The target is an antitoxin Xre/MbcA/ParS-like toxin-binding domain-containing protein.

Target sequence: MNAAVLNSIARSIEEIERRGGLRGTDIANLTDVSKATVSRWRSGSAKPQPKNELVLADLVYVIKRLEDYYTDEEIRSWLYARHPQLNGERAVDLIHQERTLEVLKVLDRLDSEGYL

Starting nanobody, numbered sequentially rather than by an antibody scheme: EVQLVESGGGVVQPGGSLRLSCAASGFDFYFFRMAWYRQAAGIERELIASINAFGIIEYVDSVKGRFTISRDNSENTMYLQMNSLRAEDTGLYYCARIIRVKNPTVYWGQGTLVTVSS

Computed backbone of the complex, before any changes:
């Protein structure tokens, strides 16, 4: 894996942890791998499969969308909460299931209500 | 149209209790941090309690232990239970919706008057 790809994955993990209030264990659970595998992604000694690259990218994007409205502690809570607007599902589960578009629709509504 | 309507204010003796309500409409109540502010005569409004979308609560020290903020997202309503009221609690109590964390915008209700006097 070239250095640019390794840097992008490591940066994504760092952003998820720092900006979304998630830990390596959260990332491991969301990507269905061990904590050791996440550590190897962070160091560049292993590459995530394409599905897991998408999960990481989707998490970063959702976290960036939430930052305007919530603190990092609240972002973690939002990601794990069951939302009526998501039909009682959790954003983390939808992202894992490649259903991130459903999460983005809720964020689009939040954006429209957050402007006056 | 965004509306916040406070109710439950009144006259009460020191040591008494009141329960304030804030009925919200015109926006998705679920998403937003809600707060109670109060304003004594000649003083700027002060935040006294807030509750975020997930039920995490903050109080100023002067009301901690005496006031309880809560929200009912299914009824689009926020509450303030005020116990052990003191003369210094007298003032206008405003419901507020707080948008964004970095450059917050606050939308205000019209207020409900609380008078604590013997």

Every structure and every effect on binding described here is a computed prediction, not a measurement.

The first candidate changes binder Arg100 to Gly in CDR3, and there is reason to expect much stronger binding. The arginine lies against target Asp68 and Tyr69, forming a salt bridge with the former and a hydrogen bond with target Tyr115. Glycine keeps only a glancing contact, and binder Val101 loses its backbone hydrogen bond to target Asp68. These losses do not explain the gain, though glycine may let the loop settle with less strain. This candidate becomes the parent, the design on which further substitutions are made.

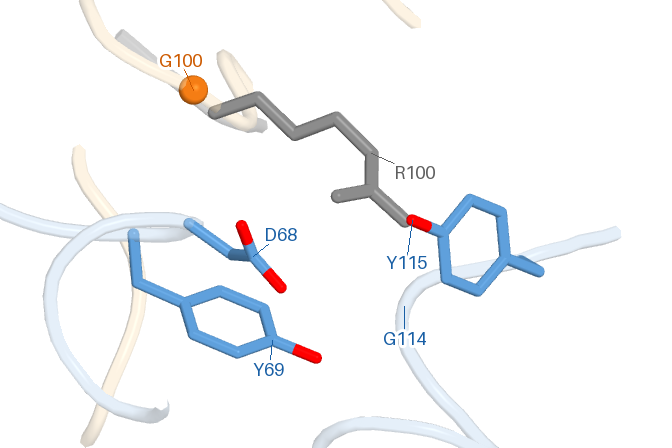
Arg100 to Gly near target Asp68, Tyr69 and Tyr115, with the old side chain gray, the new residue orange and target residues blue. Dashes in these pictures mark polar contacts in a single prediction; the discussion ignores those that don't recur across predictions.

Changing Phe54 to Met in CDR2 leaves the nanobody a far weaker predicted binder. The parent's ring rests against target Tyr70, Glu74, Ser77 and Trp78, whereas the methionine variant cannot be placed reliably. A flexible chain may be a poor substitute for a flat ring on this partly aromatic surface.

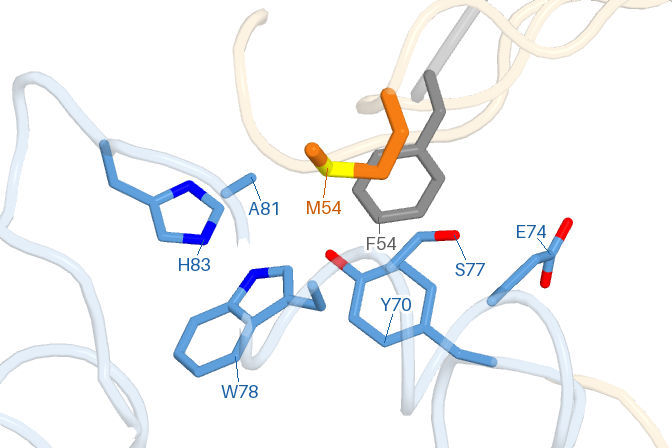
Phe54 to Met among target Tyr70, Glu74, Ser77 and Trp78.

When Tyr30 to Phe in CDR1, Phe54 to Arg in CDR2 and Tyr107 to Phe in CDR3 are applied together, binding should weaken greatly. In the parent, Tyr30 hydrogen-bonds to target His83, Tyr107 to the backbone of target Leu116, and Phe54 lies against target Trp78. The candidate removes both hydroxyls and trades a ring for a charge. No dependable complex emerges, and the blame cannot be apportioned.

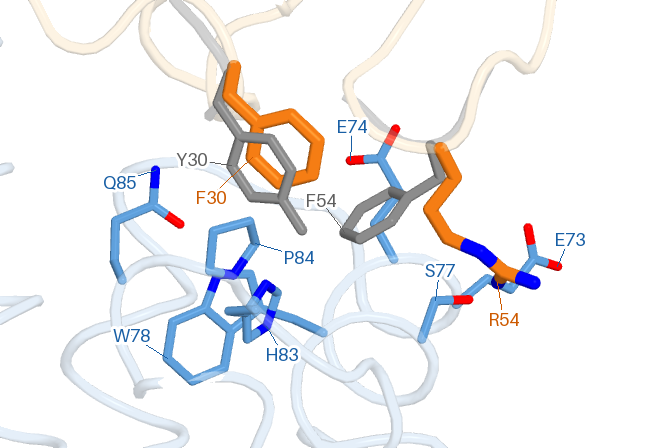
Phe54 to Arg and Tyr30 to Phe, laid onto the parent's pose near target Glu74, Trp78 and His83.

There is reason to expect that Asp28 to Thr, in CDR1, makes binding stronger. Aspartate places its negative charge near target Glu113. Threonine keeps the hydrogen bond to target Gln85 and the backbone bond to Glu113, and adds a side-chain bond to that glutamate. Exchanging repulsion for a hydrogen bond plausibly accounts for the gain, although binder Tyr30 loses its bond to target His83. Thr28 is carried forward.

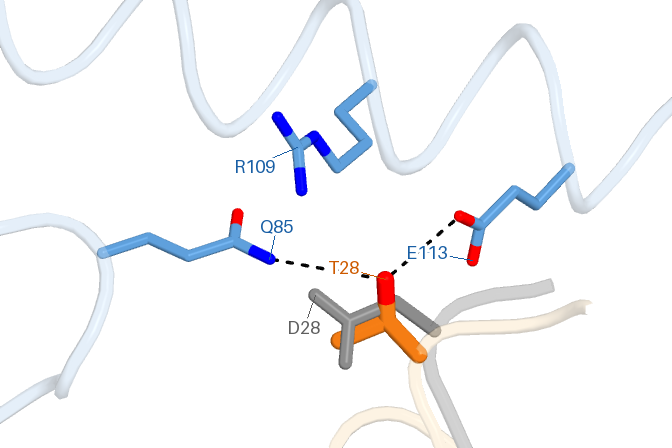
Asp28 to Thr beside target Gln85, Arg109 and Glu113.

Asn52 to Asp, in CDR2, is predicted to leave a weaker binder. The asparagine hydrogen-bonds to target Glu74. Aspartate still touches that residue but loses the bond and brings a like charge close, which probably explains the decline. The parent keeps Asn52.

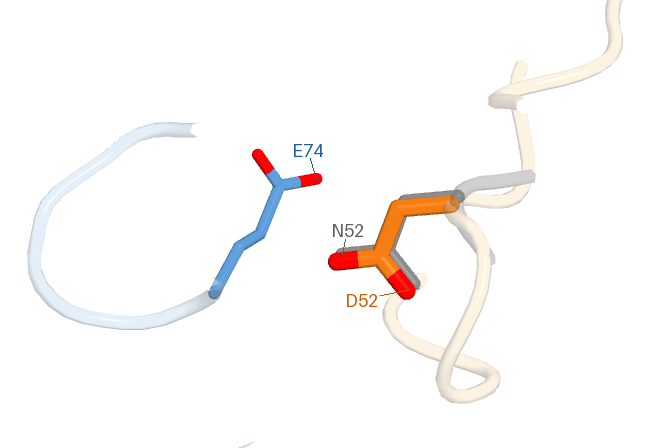
Asn52 to Asp beside target Glu74.

When Phe54 to Leu is applied, the hold on the target should weaken. Leucine still meets target Ser77 and Trp78 but no longer reaches Glu74. Together with the methionine result, this suggests that the site needs the breadth of a ring as well as a hydrophobic group.

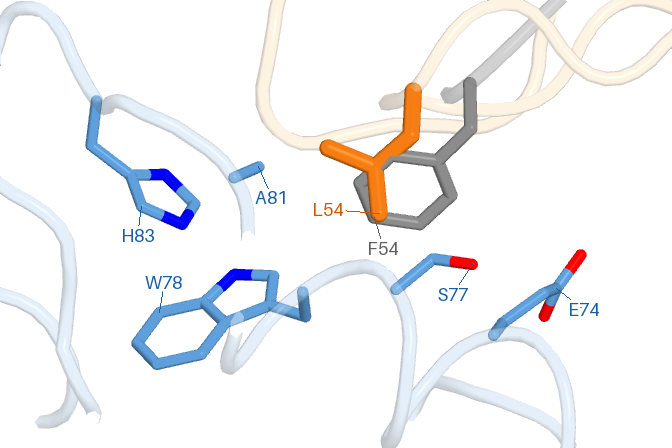
Phe54 to Leu near target Glu74, Ser77 and Trp78.

Phe31 to Val, in CDR1, can be expected to make binding weaker. Phenylalanine spans target Gln85, Val106, Arg109, Leu110 and Glu113. Of these, valine touches only Leu110, although its backbone still hydrogen-bonds to target Tyr70. It appears too short to fill the site.

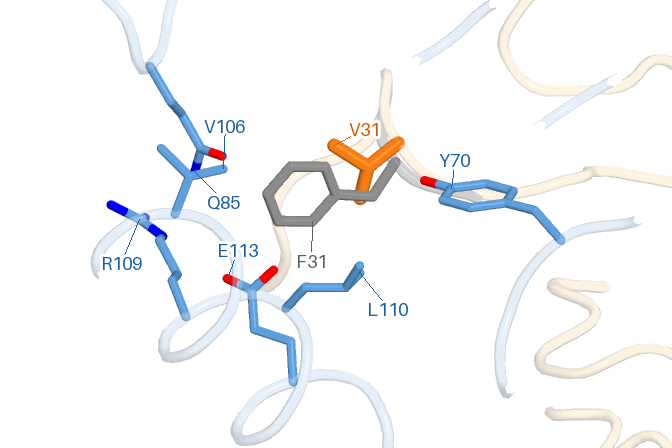
Phe31 to Val among target Tyr70, Val106, Arg109 and Leu110.

Phe27 to Lys, also in CDR1, leaves a much weaker binder in the prediction. Phenylalanine only grazes target Glu113, while the lysine variant gains backbone hydrogen bonds with target Gln85 and Glu113. However, binder Phe31 and Phe32 both lose contact with Glu113, and Phe31 also with target Arg109. Phe27 may therefore matter by shaping the loop that presents its neighbors.

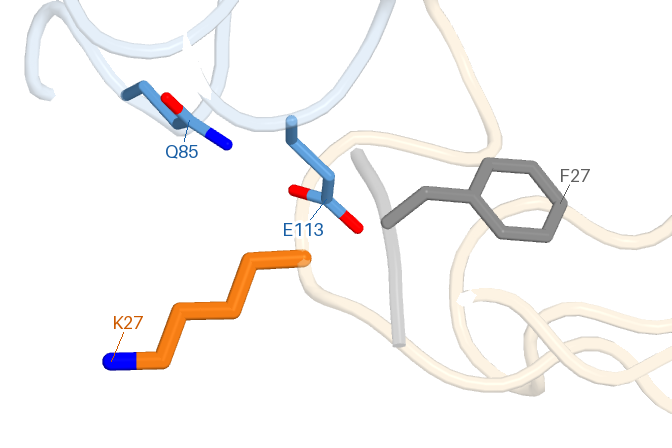
Phe27 to Lys near target Gln85 and Glu113, with the parent laid onto the candidate's pose.

With Thr28 to Tyr, binding should weaken sharply. The ring lies along target Gln85, Arg109 and Glu113, and the backbone bond survives, but threonine's side-chain hydrogen bonds to Gln85 and Glu113 are gone. Tyrosine presumably holds its hydroxyl too far out to replace them.

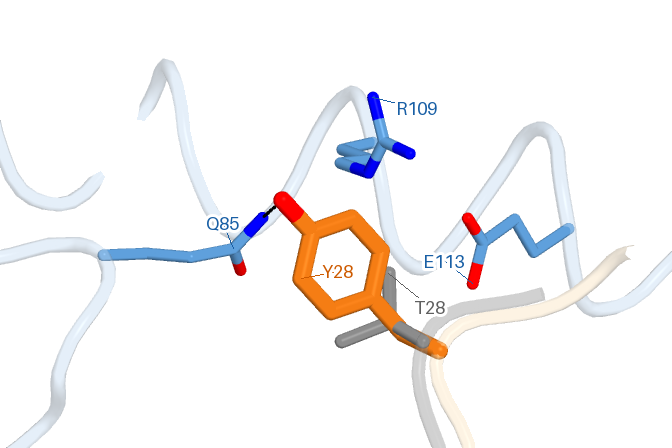
Thr28 to Tyr beside target Gln85, Arg109 and Glu113.

The next candidate combines Phe31 to Leu in CDR1, Ile57 to Ala in CDR2 and Ile99 to Val in CDR3, and there is reason to expect stronger binding. Leu31 covers less than the ring but retains target Val106 and Leu110. Binder position 57 has no stable contact in either form, and Val99 meets target Tyr69 and Gly114 as isoleucine does. Nearby, binder Tyr30 regains its bond to target His83, and Thr28 settles against target Gln85 and Arg109. No single substitution can be credited, and all three enter the parent.

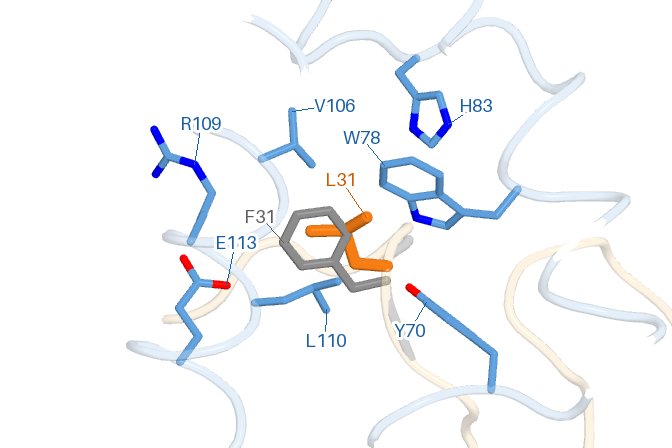
Phe31 to Leu among target Tyr70, Trp78, Val106 and Leu110.

Together, Thr28 to Val, Tyr30 to Lys and Phe54 to Leu leave a far weaker predicted binder. They remove the hydroxyls that bond to target Glu113 and His83, along with the ring facing target Trp78. The modelled complex is too uncertain to show new contacts. Leu54 is unfavorable alone in an earlier parent, but its share here is unknown.

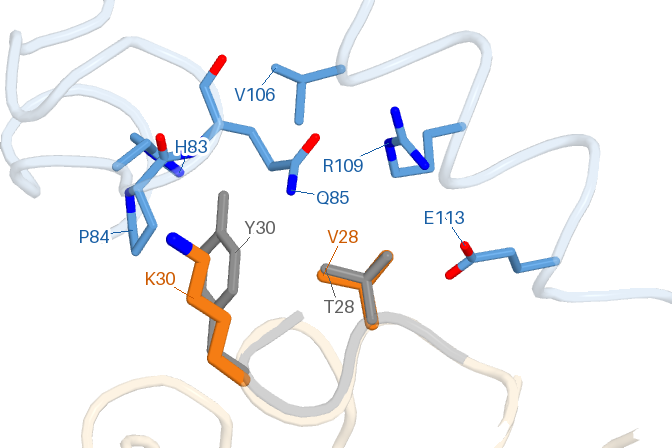
Thr28 to Val and Tyr30 to Lys, laid onto the parent's pose near target His83, Gln85 and Glu113.

When Phe27 to Lys, Thr28 to Asn and, in CDR3, Arg97 to Tyr are applied, binding should weaken greatly. Lys27 only brushes target Tyr115, Asn28 loses threonine's bonds to target Glu113, and Tyr97 loses arginine's bond to the Glu113 backbone. The whole binder shifts, and its Tyr30 leaves target His83. Lost anchoring around Glu113 is a plausible cause, though the three effects cannot be separated.

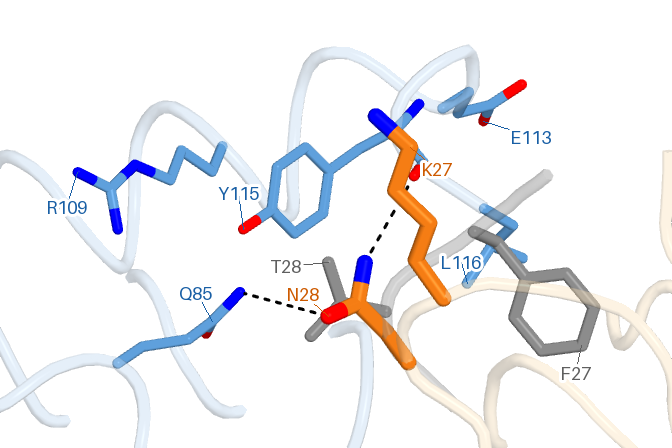
Thr28 to Asn and Phe27 to Lys near target Gln85, Glu113 and Tyr115.

There is reason to expect that Tyr30 to Phe alone makes binding much weaker. The ring still rests on target Pro84 and Gln85, but it neither bonds to nor touches His83, and binder Leu31 loses target Val106. Since only a hydroxyl is removed, its hydrogen bond probably helps seat this stretch of CDR1 in the parent.

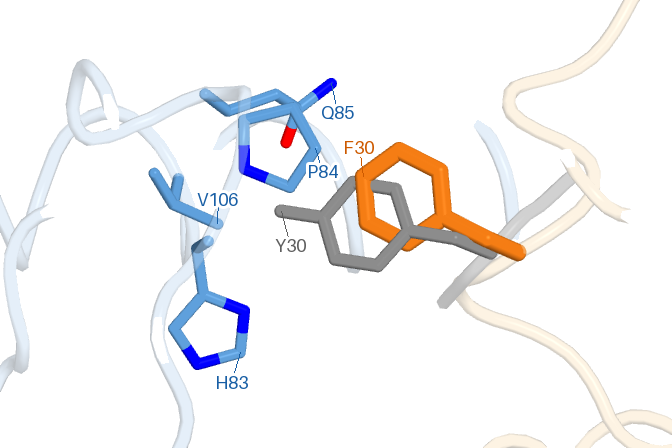
Tyr30 to Phe beside target His83, Pro84 and Gln85.

Returning Leu31 to Phe is predicted to leave about as good a binder. The ring again reaches target Gln85, Arg109 and Glu113, while binder Arg97 loses its bond to the Glu113 backbone. Either large hydrophobic residue seems sufficient, which suggests that the earlier three-way gain owes more to position 57, position 99 or both. The parent keeps Leu31.

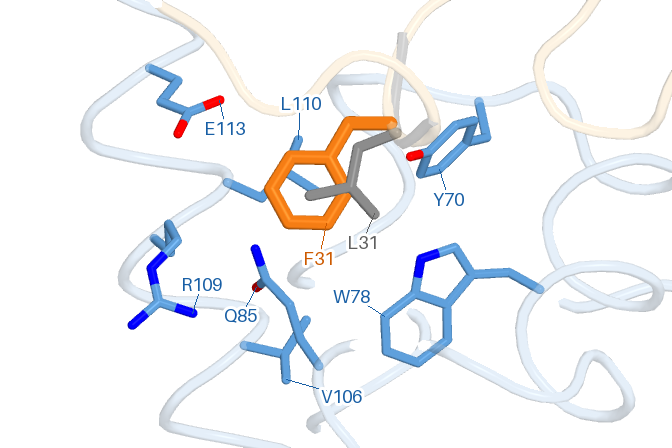
Leu31 to Phe among target Gln85, Val106, Arg109, Leu110 and Glu113.

When Val99 to Leu is applied, binding should persist essentially unchanged. Leucine keeps target Tyr69 and Gly114 and adds Leu110, but binder Phe32 loses Gly114 and binder Thr28 loses target Arg109. These changes may offset each other, and Val99 stays.

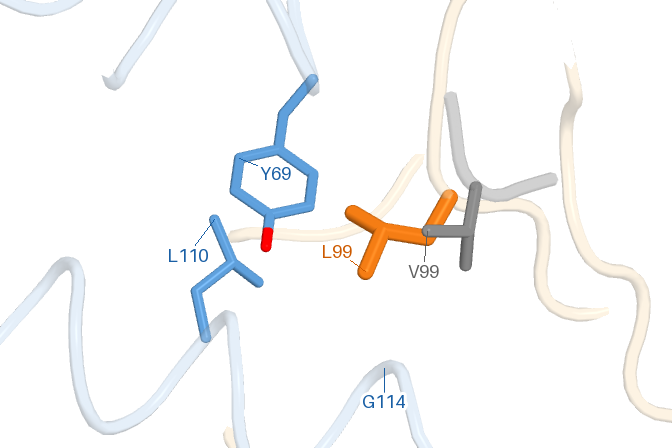
Val99 to Leu near target Tyr69, Leu110 and Gly114.

Thr28 to Ala can be expected to make binding far weaker. Alanine preserves the backbone bond to target Glu113 but loses the side-chain bond and the contacts with target Gln85 and Arg109. Small size alone is evidently insufficient, and the position seems to favor a neutral hydroxyl close to the backbone.

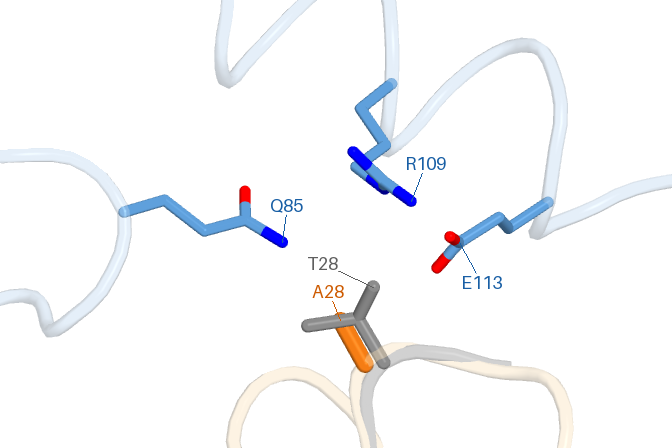
Thr28 to Ala beside target Gln85, Arg109 and Glu113.

Combining Phe32 to Val in CDR1 with Gly100 to Arg and Val101 to Lys in CDR3 leaves a much weaker predicted binder. Phe32 covers target Leu110, Glu113 and Gly114, whereas valine scarcely reaches Leu110. Arg100 restores the salt bridge to target Asp68, and Lys101 gains a backbone bond there while giving up target Tyr70 and Thr71. The new polar contacts apparently fail to compensate, consistent with the first candidate, but no substitution is isolated.

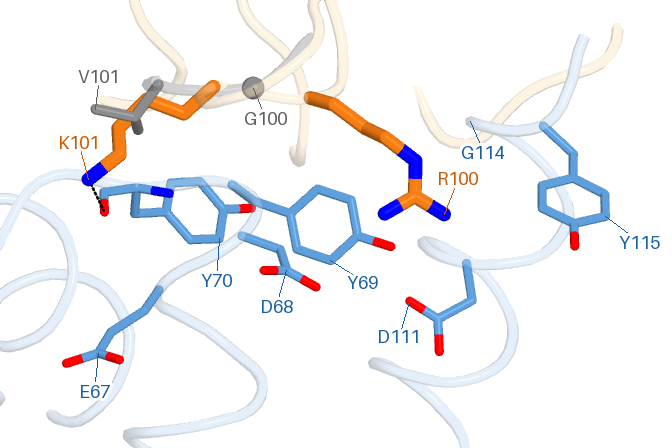
Val101 to Lys and Gly100 to Arg near target Asp68, Tyr69 and Tyr70.

When Phe27 to Arg, Val101 to Tyr and Tyr107 to Gly are applied, the hold on the target should weaken greatly. Arg27 gains a backbone bond to target Gln85 but brings positive charge near target Arg109. Tyr101 trades contact with target Tyr69 for a backbone bond to Asp68, and Gly107 gives up target Leu116. Both repulsion and lost nonpolar contact may contribute.

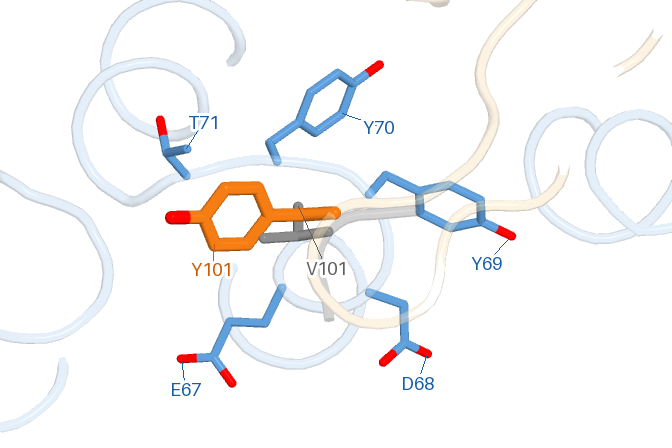
Val101 to Tyr beside target Asp68, Tyr69, Tyr70 and Thr71.

There is reason to expect that Tyr107 to Ile makes binding neither appreciably stronger nor weaker. Tyrosine lies against target Leu116, which isoleucine only skims, so that contact appears to contribute little. The parent is retained.

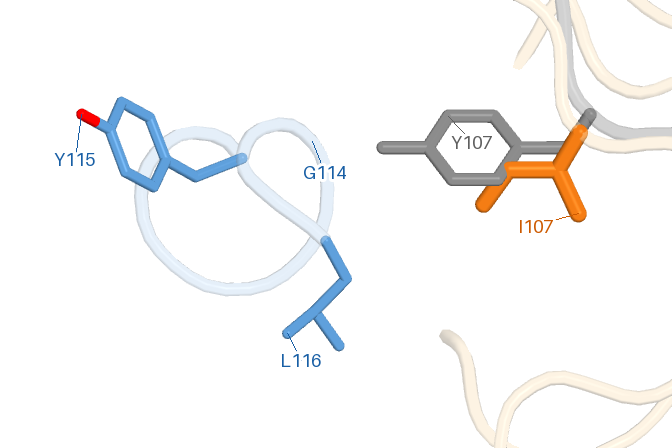
Tyr107 to Ile near target Gly114, Tyr115 and Leu116.

The best design of the series carries Asp28 to Thr, Phe31 to Leu, Ile57 to Ala, Ile99 to Val and Arg100 to Gly. Its interface is modelled with confidence, and it is predicted to bind far better than the starting nanobody.

Final sequence: EVQLVESGGGVVQPGGSLRLSCAASGFTFYLFRMAWYRQAAGIERELIASINAFGIAEYVDSVKGRFTISRDNSENTMYLQMNSLRAEDTGLYYCARIVGVKNPTVYWGQGTLVTVSS

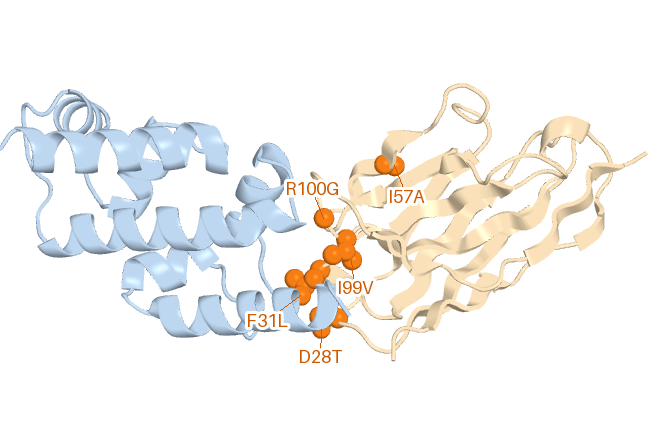
The final complex, with the target pale blue, the binder pale orange and side chains that differ from the start as orange spheres.

The predictions favor a binder whose CDR1 fits closely between the target's His83 to Gln85 loop and its Val106 to Gly114 helix. Binder position 28 does best with threonine, whose hydroxyl bonds to target Glu113, and position 30 with tyrosine, which bonds to target His83. Position 31 needs leucine or phenylalanine against target Val106 and Leu110. Phe27 is worth keeping despite little direct contact. In CDR2, the favored residues are a neutral Asn52 facing target Glu74 and an aromatic Phe54 against target Ser77 and Trp78.

In CDR3, the predictions prefer glycine to arginine at 100, and accept valine or leucine at 99 and tyrosine or isoleucine at 107. Binder Phe32, Arg97 and Val101 also line the interface, as does Arg33 through a salt bridge to target Glu74, but none is tested alone. The changes to avoid are acidic side chains beside target Glu74 or Glu113, positive charge at binder position 27, a bulky ring or a bare methyl at 28, a short side chain at 31, and loss of the Tyr30 hydroxyl or the Phe54 ring.